How can an antibody hold a site made largely of loops, where acidic side chains and exposed backbone lie beside small hydrophobic patches? Polar groups need partners to replace the water they lose, while nonpolar ones need a close fit. Our target is 6-carboxy-5,6,7,8-tetrahydropterin synthase from Maricaulaceae, possibly just one domain of it. All structures and binding effects here are a prediction model's presumably reasonable guesses, not measurements.

Target sequence: MMLISAQVNIEAAHFTPFGADDDARRQIHGHSYLVRAWVAAEPGVEDLDRLRDDLTTVAQPLDHALLNEVEGLAGPSMEAIADFVAQRLAPLWPGLRKVSVARPTLGYEVIRELV

Starting antibody Fv: VH: EVQLVQSGAEVKKPGASVKVSCKASGYTFTESNIHWVRQAPGQGLEWIGMIKANDGDTTYRRKFQGRVTMTADTSTSTVYMELSSLRSEDTAVYYCARKYHIPGRSTGFGYWGQGTLVTVSS VL: DVQVTQSPSSLSASVGDRVTITCRSSQSPQFFGLHQRLSWYLHKPGKAPQLLIYEASTRYSGVPDRFSGSGSGTDFTLTISSLQPEDFATYYCQQGGMGVYTFGQGTKVEIK

In silico complex, binder last:
């Protein structure tokens, strides 16, 4: 069994509105995220360019976005980003094994494993 | 394609509540946010708030916090906006709206319901 | 709170005139140095608002090219290069930079 992988960088921002009651006091935080995906591949059927292109496409709604407003995203967290990408990539790649979302400047990483 | 169809006009007395519906079609309901905007007679447009159809999470303008409740029913692809403790100043046309979707872009409200007149009079 | 002020509040014009409406936001709508979260709408009595311009300068699908948007920082402009009979309406700018949306007070464009 062979794993293939691709990655994409996204820039995104989010806020945590306290009860949505004070517009002037919201803090917007912008971050760079590294999103990676790993897929089980069989010899002669792997396509690294297609995986990168599909990953880029499914992540595009998150790039340069206010995560709080992204349709279909369960919240502005790294966990939600991983789930968002996994849900959209899995139908295209039945062999999808895991998705990670990292903040490289802090060394933080969330990994969503699939069975 | 994308359509937002609202419930009919309402006449209410001060102190009552009103619940306006917005039925969506032509797109995947659970992957959209619905906004509510109103216009009182002789006044400008006023944003009330937003609901995320996928999880029911809401953001309200502070002025309406405590009086507005937005809900979504995925089985009927319908969003509701309920405004309580009505006053004469709440007389307005209420619109639901959805952004024109371009992935990764910050667009405006491209799709609007037909509007619902709510009249609050004694 | 973000404040959005339009100027003028109303104007009278003739068909064929060039019309300029300004919008000032108390806070820049610029997002990631790329996107201005600033839109323009046309609104006629009895109809839903219509999107004209988004991201400060991008025309919405089907909007005639006599409508243009420009601006940066906190100051933005809608220009109608040659006013047509169907353009007599109230125009609104809208700022959404903090995920909360604020409309300007509106500019009514009337027949002279």
């Amino acid at each position: 069994m062979m794993l293939i992988s691709a990655q994409v960088n996204i820039e995104a921002a989010h806020f945590t509105p306290f009860g949505a009651d004070d517009d002037a006091r919201r803090q917007i935080h912008g971050h760079s995220y590294l999103v990676r995906a790993w897929v089980a591949a069989e010899p002669g059927v792997e396509d690294l360019d297609r995986l990168r292109d599909d990953l880029t496409t499914v992540a595009q709604p998150l790039d340069h976005a206010l995560l709080n407003e992204v349709e279909g995203l369960a919240g502005p967290s790294m966990e939600a980003i991983a789930d968002f990408v996994a849900q959209r990539l899995a139908p295209l790649w039945p062999g999808l094994r895991k998705v990670s979302v990292a903040r490289p400047t802090l060394g933080y990483e969330v990994i969503r494993e699939l069975v | 394609e994308v359509q937002l169809v609202q419930s009919g006009a309402e006449v209410k007395k001060p102190g009552a509540s009103v619940k306006v519906s917005c039925k969506a079609s032509g797109y995947t309901f659970t992957e959209s946010n619905i906004h509510w905007v109103r216009q009182a007679p002789g006044q400008g447009l006023e944003w009330i708030g937003m609901i995320k159809a996928n999880d029911g999470d809401t953001t309200y303008r502070r002025k309406f916090q405590g009086r507005v409740t937005m809900t979504a029913d995925t089985s009927t692809s319908t969003v509701y906006m309920e405004l309580s403790s009505l006053r004469s100043e709440d007389t307005a046309v209420y619109y639901c709206a959805r952004k024109y979707h371009i992935p990764g872009r910050s667009t405006g409200f491209g799709y609007w319901g037909q509007g619902t007149l709510v009249t609050v009079s004694s | 709170d973000v404040q959005v002020t339009q100027s003028p509040s109303s104007l009278s014009a003739s068909v064929g005139d060039r019309v300029t409406i300004t919008c000032r936001s108390s806070q820049s709508p610029q997002f990631f140095g790329l996107h201005q979260r600033l839109s323009w709408y046309l609104h006629k009595p009895g109809k839903a608002p219509q999107l004209l311009i988004y991201e400060a300068s991008t025309r919405y699908s089907g909007v005639p090219d006599r409508f243009s948007g420009s601006g940066s920082g906190t100051d933005f402009t809608l220009t109608i290069s040659s006013l047509q009979p169907e353009d007599f309406a109230t125009y609104y700018c809208q700022q959404g930079g903090m995920g909360v949306y604020t409309f300007g007070q509106g500019t009514k464009v009337e027949i002279k």

Binder residues are labelled heavy or light and numbered sequentially along each chain, not by an antibody scheme. At the start, target Glu69 forms salt bridges with heavy Lys99 and light Arg37 and a hydrogen bond with light Tyr101. Heavy Asn33 and Lys52 bond to target backbone, while light Phe31, Phe32, Leu34 and Met98 supply nonpolar contact.

## Trial 1: Heavy 33

Relative to the start, heavy Asn33Arg greatly weakens the predicted association. The asparagine hydrogen-bonds to the backbone of target Glu69, and its own backbone bonds to target Glu71. Arginine may be too long here, but the variant yields no reliable structure to check.

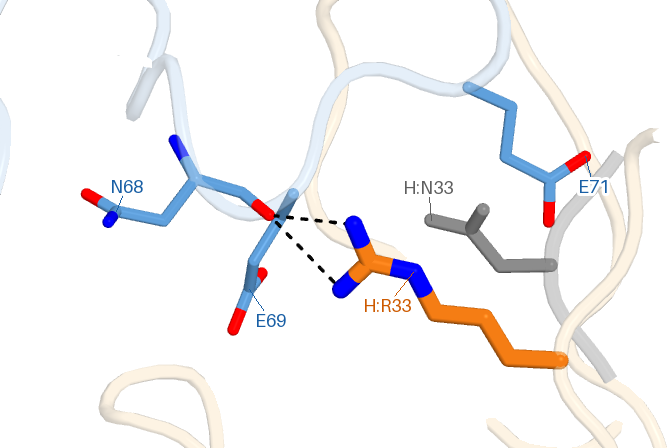
Heavy Asn33Arg near target Asn68, Glu69 and Glu71, with the old side chain gray, the new orange and target residues blue. Here and below, any dashes link polar atoms that lie close in one sampled model; the text goes by what most predictions agree on, which may be fewer bonds.

## Trial 2: Heavy 32 and light 99

The predicted consequence of heavy Ser32Tyr + light Gly99Met for complex formation is a loss. Both original residues are small and only graze the target, the serine at Glu71 and the glycine around Phe15 and Leu66. Crowding is plausible, but the new side chains cannot be placed with confidence.

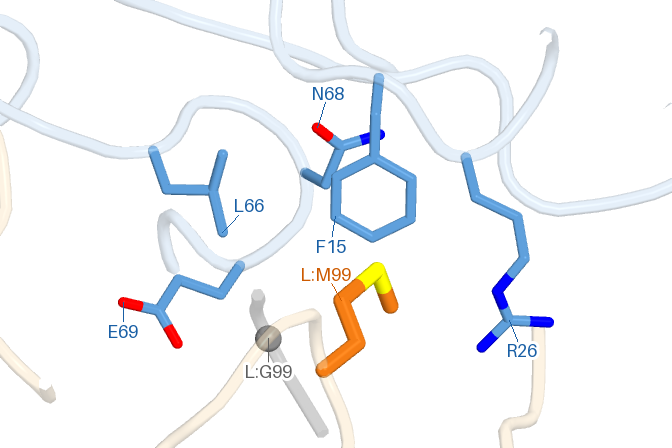
Light Gly99Met near target Phe15, Arg26, Leu66 and Glu69.

## Trial 3: Light 32

As for light Phe32Met, the binder is predicted to end up binding better. Methionine keeps the ring's contacts with target Glu11, Ala12 and His64 but gives up Ala13, and light Met98 leaves target Arg26. Light Phe31 and His35 now rest against target His64, with His35 also bonding to its backbone. A flexible side chain may let these neighbours settle closer. This variant becomes the current lead.

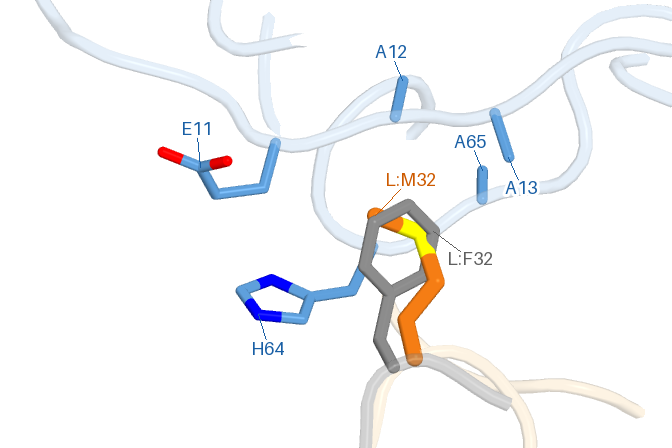
Light Phe32Met beside target Glu11, Ala12, Ala13 and His64.

## Trial 4: Light 31

The computed binding outcome for light Phe31Leu, compared with the current lead, is a loss. Phenylalanine covers target His64, Ala65 and Leu66, whereas leucine meets Ile28 instead. The bond from light His35 also disappears. Hydrophobicity alone seems insufficient without the broad ring.

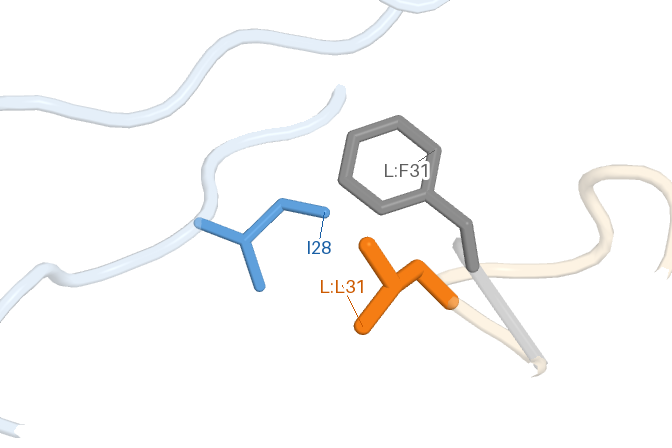
Light Phe31Leu near target Ile28, with the old binder superimposed on the new pose.

## Trial 5: Heavy 32, 54 and 55

Heavy Ser32His + Asn54Ile + Asp55Asn gives a gain in predicted affinity. Isoleucine extends the contact at target Gly72 to Ala74, which the new asparagine also lies against. Heavy Glu31 and Lys52 gain bonds to the backbone of target Gly72 and Val70, respectively. The histidine loses serine's bond to target Glu71, and heavy Lys99 loses its salt bridge.

A less polar, less acidic CDR-H2 may suit this stretch, though no substitution can be credited alone. All three are carried forward.

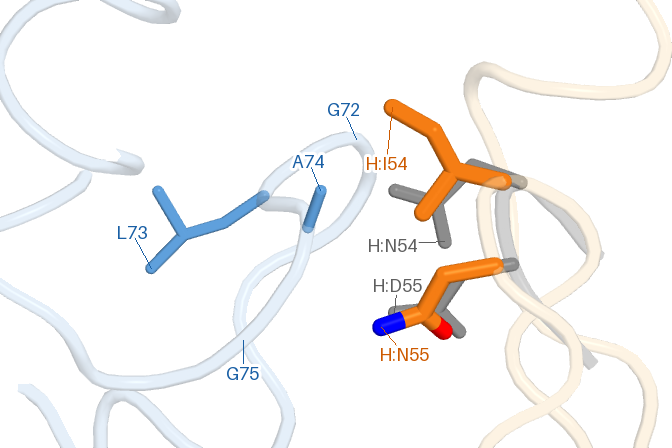
Heavy Asn54Ile + Asp55Asn along target Gly72, Leu73, Ala74 and Gly75.

## Trial 6: Heavy 55 and 106

With heavy Asn55Ser + Ser106Phe installed, we expect a superior binder. The new serine stays against target Ala74 and adds a hydrogen bond to its backbone. The phenylalanine only brushes target Glu69, from a position that had no stable contact, and light His35 loses its packing against target His64. The added bond is a plausible cause, but it is not tested alone. Both substitutions enter the current lead.

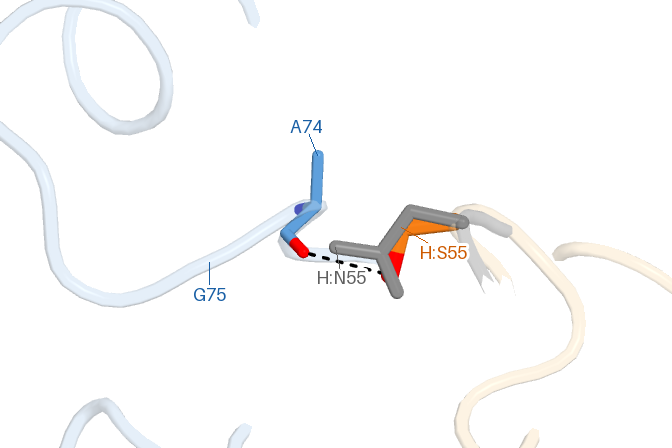
Heavy Asn55Ser beside target Ala74 and Gly75.

## Trial 7: Heavy 103, light 32 and 37

Relative to the current lead, heavy Pro103His + light Met32Phe + light Arg37Asn sharply weakens the modelled association. Histidine retains proline's contact with target Pro61, and phenylalanine regains target Ala13. The short, neutral asparagine, however, loses arginine's salt bridge to target Glu69. That may be the largest cost, although trial 3 suggests that the phenylalanine also contributes.

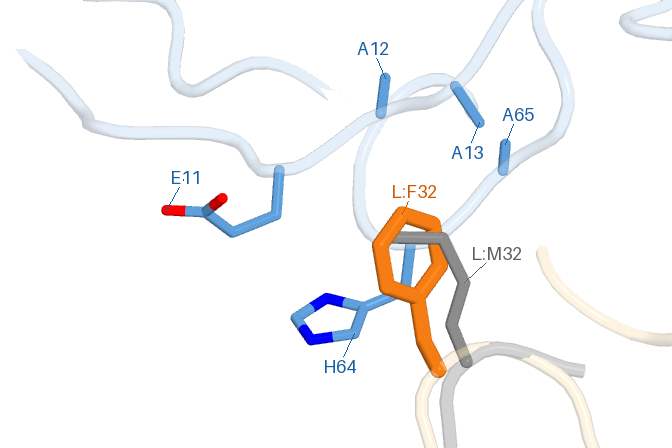
Light Met32Phe beside target Glu11, Ala12, Ala13 and His64.

## Trial 8: Heavy 33, light 31 and 37

For heavy Asn33His + light Phe31Tyr + light Arg37Tyr, the predicted consequence is a large loss in complex formation. Histidine drops the bond to the backbone of target Glu69, and heavy Lys52 loses both its bonds. Light Tyr31 fails to hold the patch that phenylalanine covered. Light Tyr37 still meets target Glu69, but with a neutral hydrogen bond in place of a salt bridge. Each could contribute.

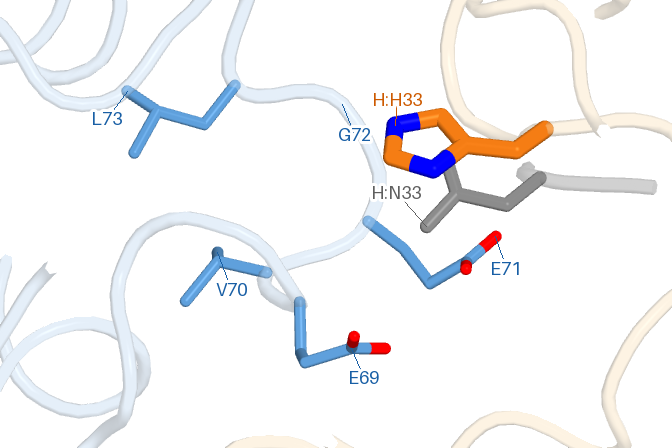
Heavy Asn33His near target Glu69, Val70, Glu71 and Leu73.

## Trial 9: Heavy 52 and 55, light 98

As for heavy Lys52Gln + heavy Ser55Asp + light Met98Ile, predicted binding ends up far worse. The heavy substitutions forfeit bonds to the backbone of target Val70, Leu73 and Ala74, and heavy Asn33 loses its bond to target Glu69. Isoleucine adds target Phe15 to the existing Ile28 contact, which apparently cannot repay the lost hydrogen bonding.

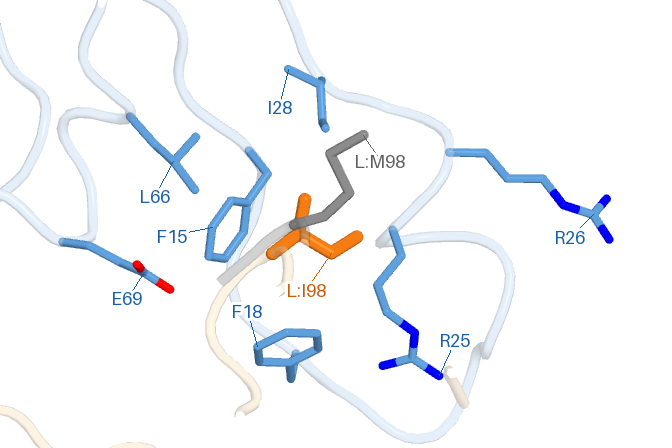
Light Met98Ile near target Phe15, Arg26 and Ile28.

## Trial 10: Heavy 33

Against the current lead, the computed binding outcome for heavy Asn33His is a large loss. This isolates one part of trial 8. Histidine preserves the contacts with target Glu71 but loses the bond to the Glu69 backbone, and heavy Lys52 again releases target Val70 and Leu73. We infer that the compact amide both makes its own bond and leaves room for the lysine's.

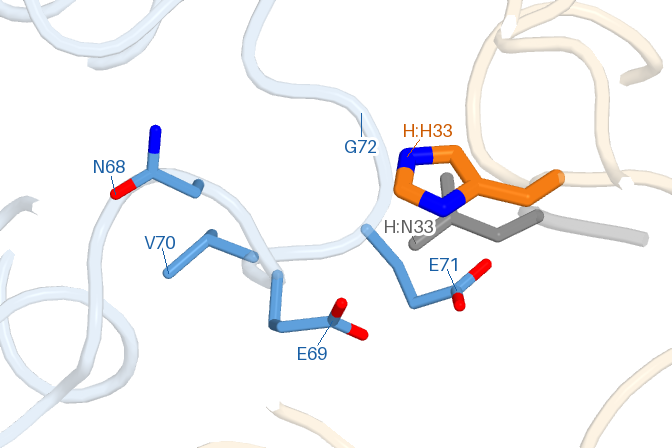
Heavy Asn33His along target Asn68 through Gly72.

## Trial 11: Heavy 31 and 104, light 99

Heavy Glu31Leu + heavy Gly104Leu + light Gly99Trp gives a steep drop in predicted affinity. Heavy Leu31 keeps the backbone bond to target Gly72. Where the glycines scarcely reached the target, leucine now meets its Gln60 and tryptophan its Phe15 and Ile28. Yet heavy His101 and Pro103 lose their packing against target Glu71 and Pro61, suggesting that the added bulk displaces CDR-H3.

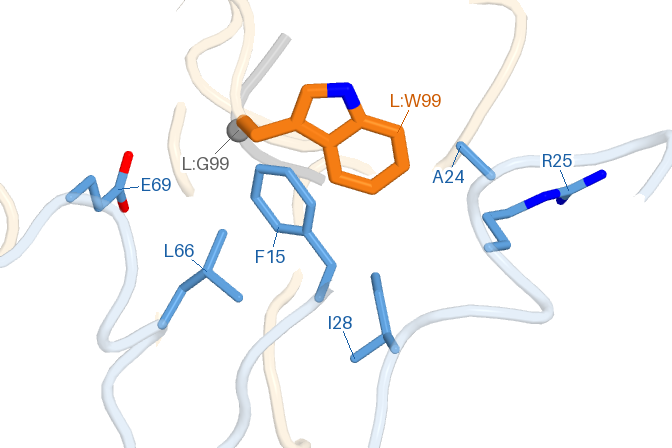
Light Gly99Trp near target Phe15, Ile28 and Leu66.

## Trial 12: Light 32, 98 and 99

With light Met32Phe + Met98Ile + Gly99Ser installed, we expect an inferior binder. Phenylalanine adds target Ala13 and Ala65, isoleucine keeps target Ile28, and serine settles against target Phe15 and Arg26. These added contacts do not explain the loss, although it agrees with the preference for methionine in trial 3.

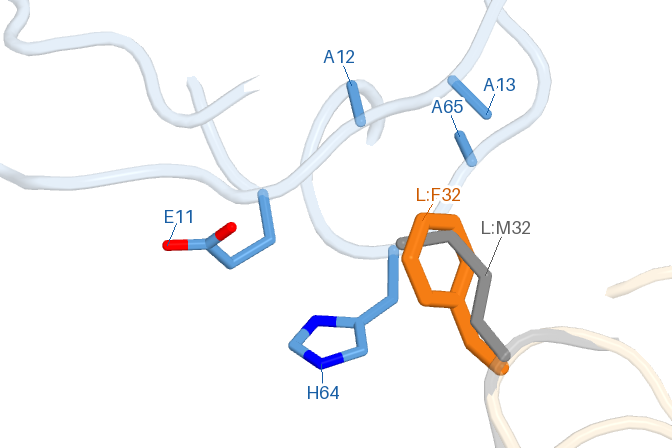
Light Met32Phe near target Glu11, Ala13, His64 and Ala65.

## Trial 13: Heavy 55

Relative to the current lead, heavy Ser55Tyr weakens the predicted association. Tyrosine still lies against target Ala74 but no longer bonds to its backbone, and heavy Ile54 slips off target Gly72. Contacts gained elsewhere do not compensate. Both side chains carry a hydroxyl, so its placement probably matters: serine holds it close to the main chain.

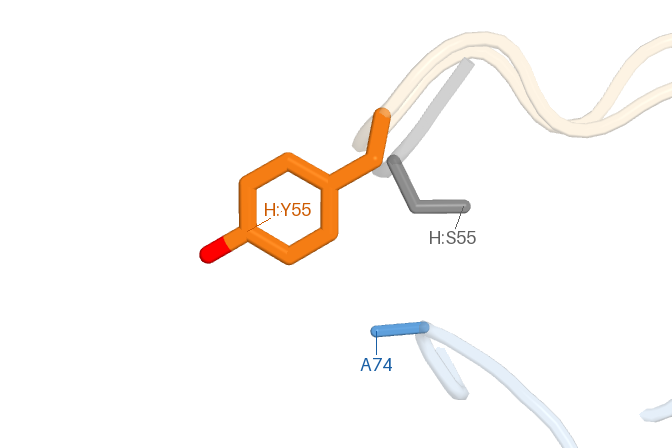
Heavy Ser55Tyr beside target Ala74.

## Trial 14: Heavy 31 and 32

The modelled consequence of heavy Glu31Asp + His32Ser for complex formation is a loss. Serine, like histidine, only skims target Glu71. Aspartate preserves the charge, yet the backbone bond to target Gly72 disappears, as does packing by heavy His101 and Pro103. Leucine kept that bond in trial 11, so it likely depends on loop geometry more than charge.

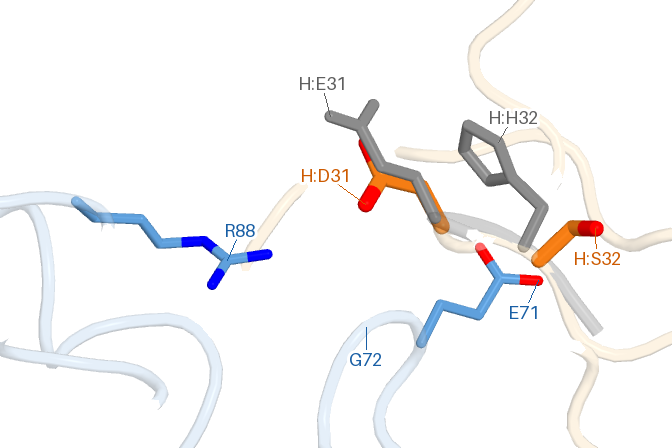
Heavy Glu31Asp + His32Ser near target Glu71, Gly72 and Arg88.

## Trial 15: Heavy 101 and light 31

As for heavy His101Arg + light Phe31Val, the binder is predicted to bind much worse. Arginine could in principle pair with target Glu71, but it hardly reaches the residue that histidine rested against. Valine abandons target His64, Ala65 and Leu66 for a glancing contact with Ile28. As in trial 4, an aliphatic side chain seems a poor substitute for the ring.

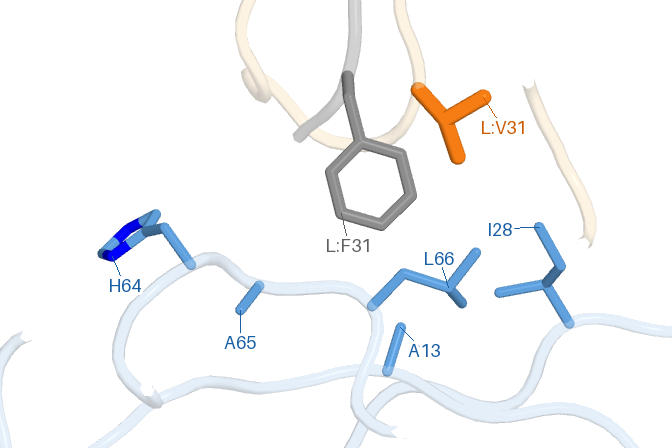
Light Phe31Val with target Ile28, His64, Ala65 and Leu66.

## Trial 16: Heavy 52, light 60 and 101

The computed binding outcome for heavy Lys52Gln + light Tyr60His + light Tyr101Arg is a loss against the current lead. Here glutamine keeps both of lysine's bonds to target backbone, so these need not require a charge. Light position 60 makes no lasting contact either way. Arginine loses tyrosine's bond to target Glu69, and heavy Glu31 and Ser55 lose their backbone partners, which together may explain the decline.

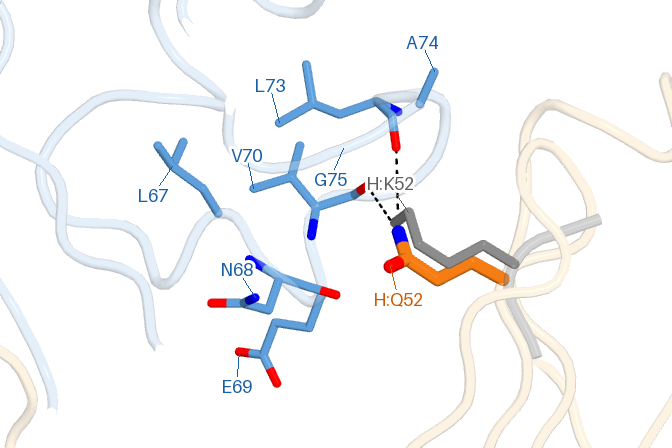
Heavy Lys52Gln near target Asn68, Val70 and Leu73.

## Trial 17: Heavy 30 and 101, light 99

Heavy Thr30Asn + heavy His101Arg + light Gly99Trp gives a large loss in predicted affinity. Heavy position 30 remains at the fringe of target Gly72. Tryptophan spreads over target Phe15, Arg26 and Ile28, but arginine gives up histidine's packing against target Glu71. Heavy Glu31 and Pro103 also lose their contacts. As in trial 11, bulk on the light side may unseat the heavy loops.

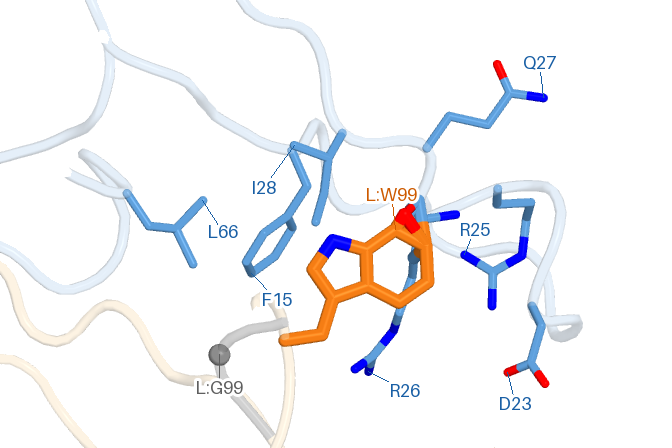
Light Gly99Trp near target Phe15, Arg26 and Ile28.

## The resulting design

The best design overall is that of trial 6, which differs from the start by heavy Ser32His + Asn54Ile + Asp55Ser + Ser106Phe and light Phe32Met. It is predicted to bind far better than the start, and its interface is modelled with confidence.

Final sequence: VH: EVQLVQSGAEVKKPGASVKVSCKASGYTFTEHNIHWVRQAPGQGLEWIGMIKAISGDTTYRRKFQGRVTMTADTSTSTVYMELSSLRSEDTAVYYCARKYHIPGRFTGFGYWGQGTLVTVSS VL: DVQVTQSPSSLSASVGDRVTITCRSSQSPQFMGLHQRLSWYLHKPGKAPQLLIYEASTRYSGVPDRFSGSGSGTDFTLTISSLQPEDFATYYCQQGGMGVYTFGQGTKVEIK

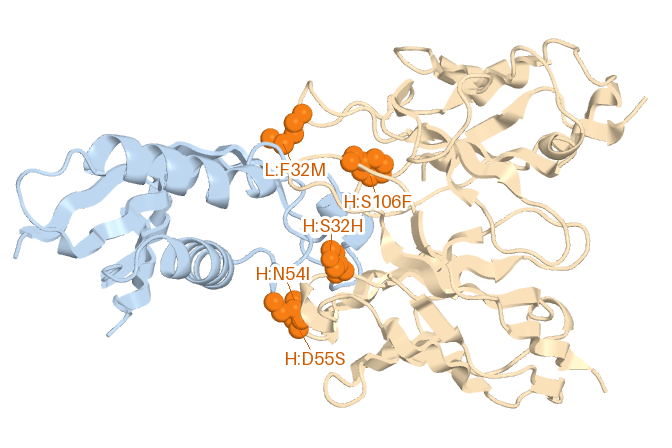
The whole final complex, with the target pale blue, the binder pale orange and side chains that differ from the start as orange spheres.

## What this target wants

The predictions favor a binder that hydrogen-bonds along the target backbone from Glu69 to Ala74. Single substitutions support a compact asparagine at heavy 33 and a small hydroxyl at heavy 55. The contacts also point to a long hydrogen-bond donor at heavy 52, a nonpolar side chain at heavy 54, and a heavy 31 backbone within reach of target Gly72. Heavy His101 and Pro103 rest against target Glu71 and Pro61, while light Arg37 and Tyr101 offer target Glu69 a positive charge and a hydroxyl.

Around target His64, the predictions favor phenylalanine at light 31 beside flexible methionine at light 32, with light Leu34 nearby and a nonpolar light 98 against target Ile28.

They disfavor larger residues at heavy 33, tyrosine at heavy 55 and aliphatic replacements at light 31. Enlarging light Gly99 or replacing light Arg37 or heavy His101 also looks costly, though these are tested only in combinations. In these models, extra contact seldom pays when it disturbs the bonds to the target's backbone.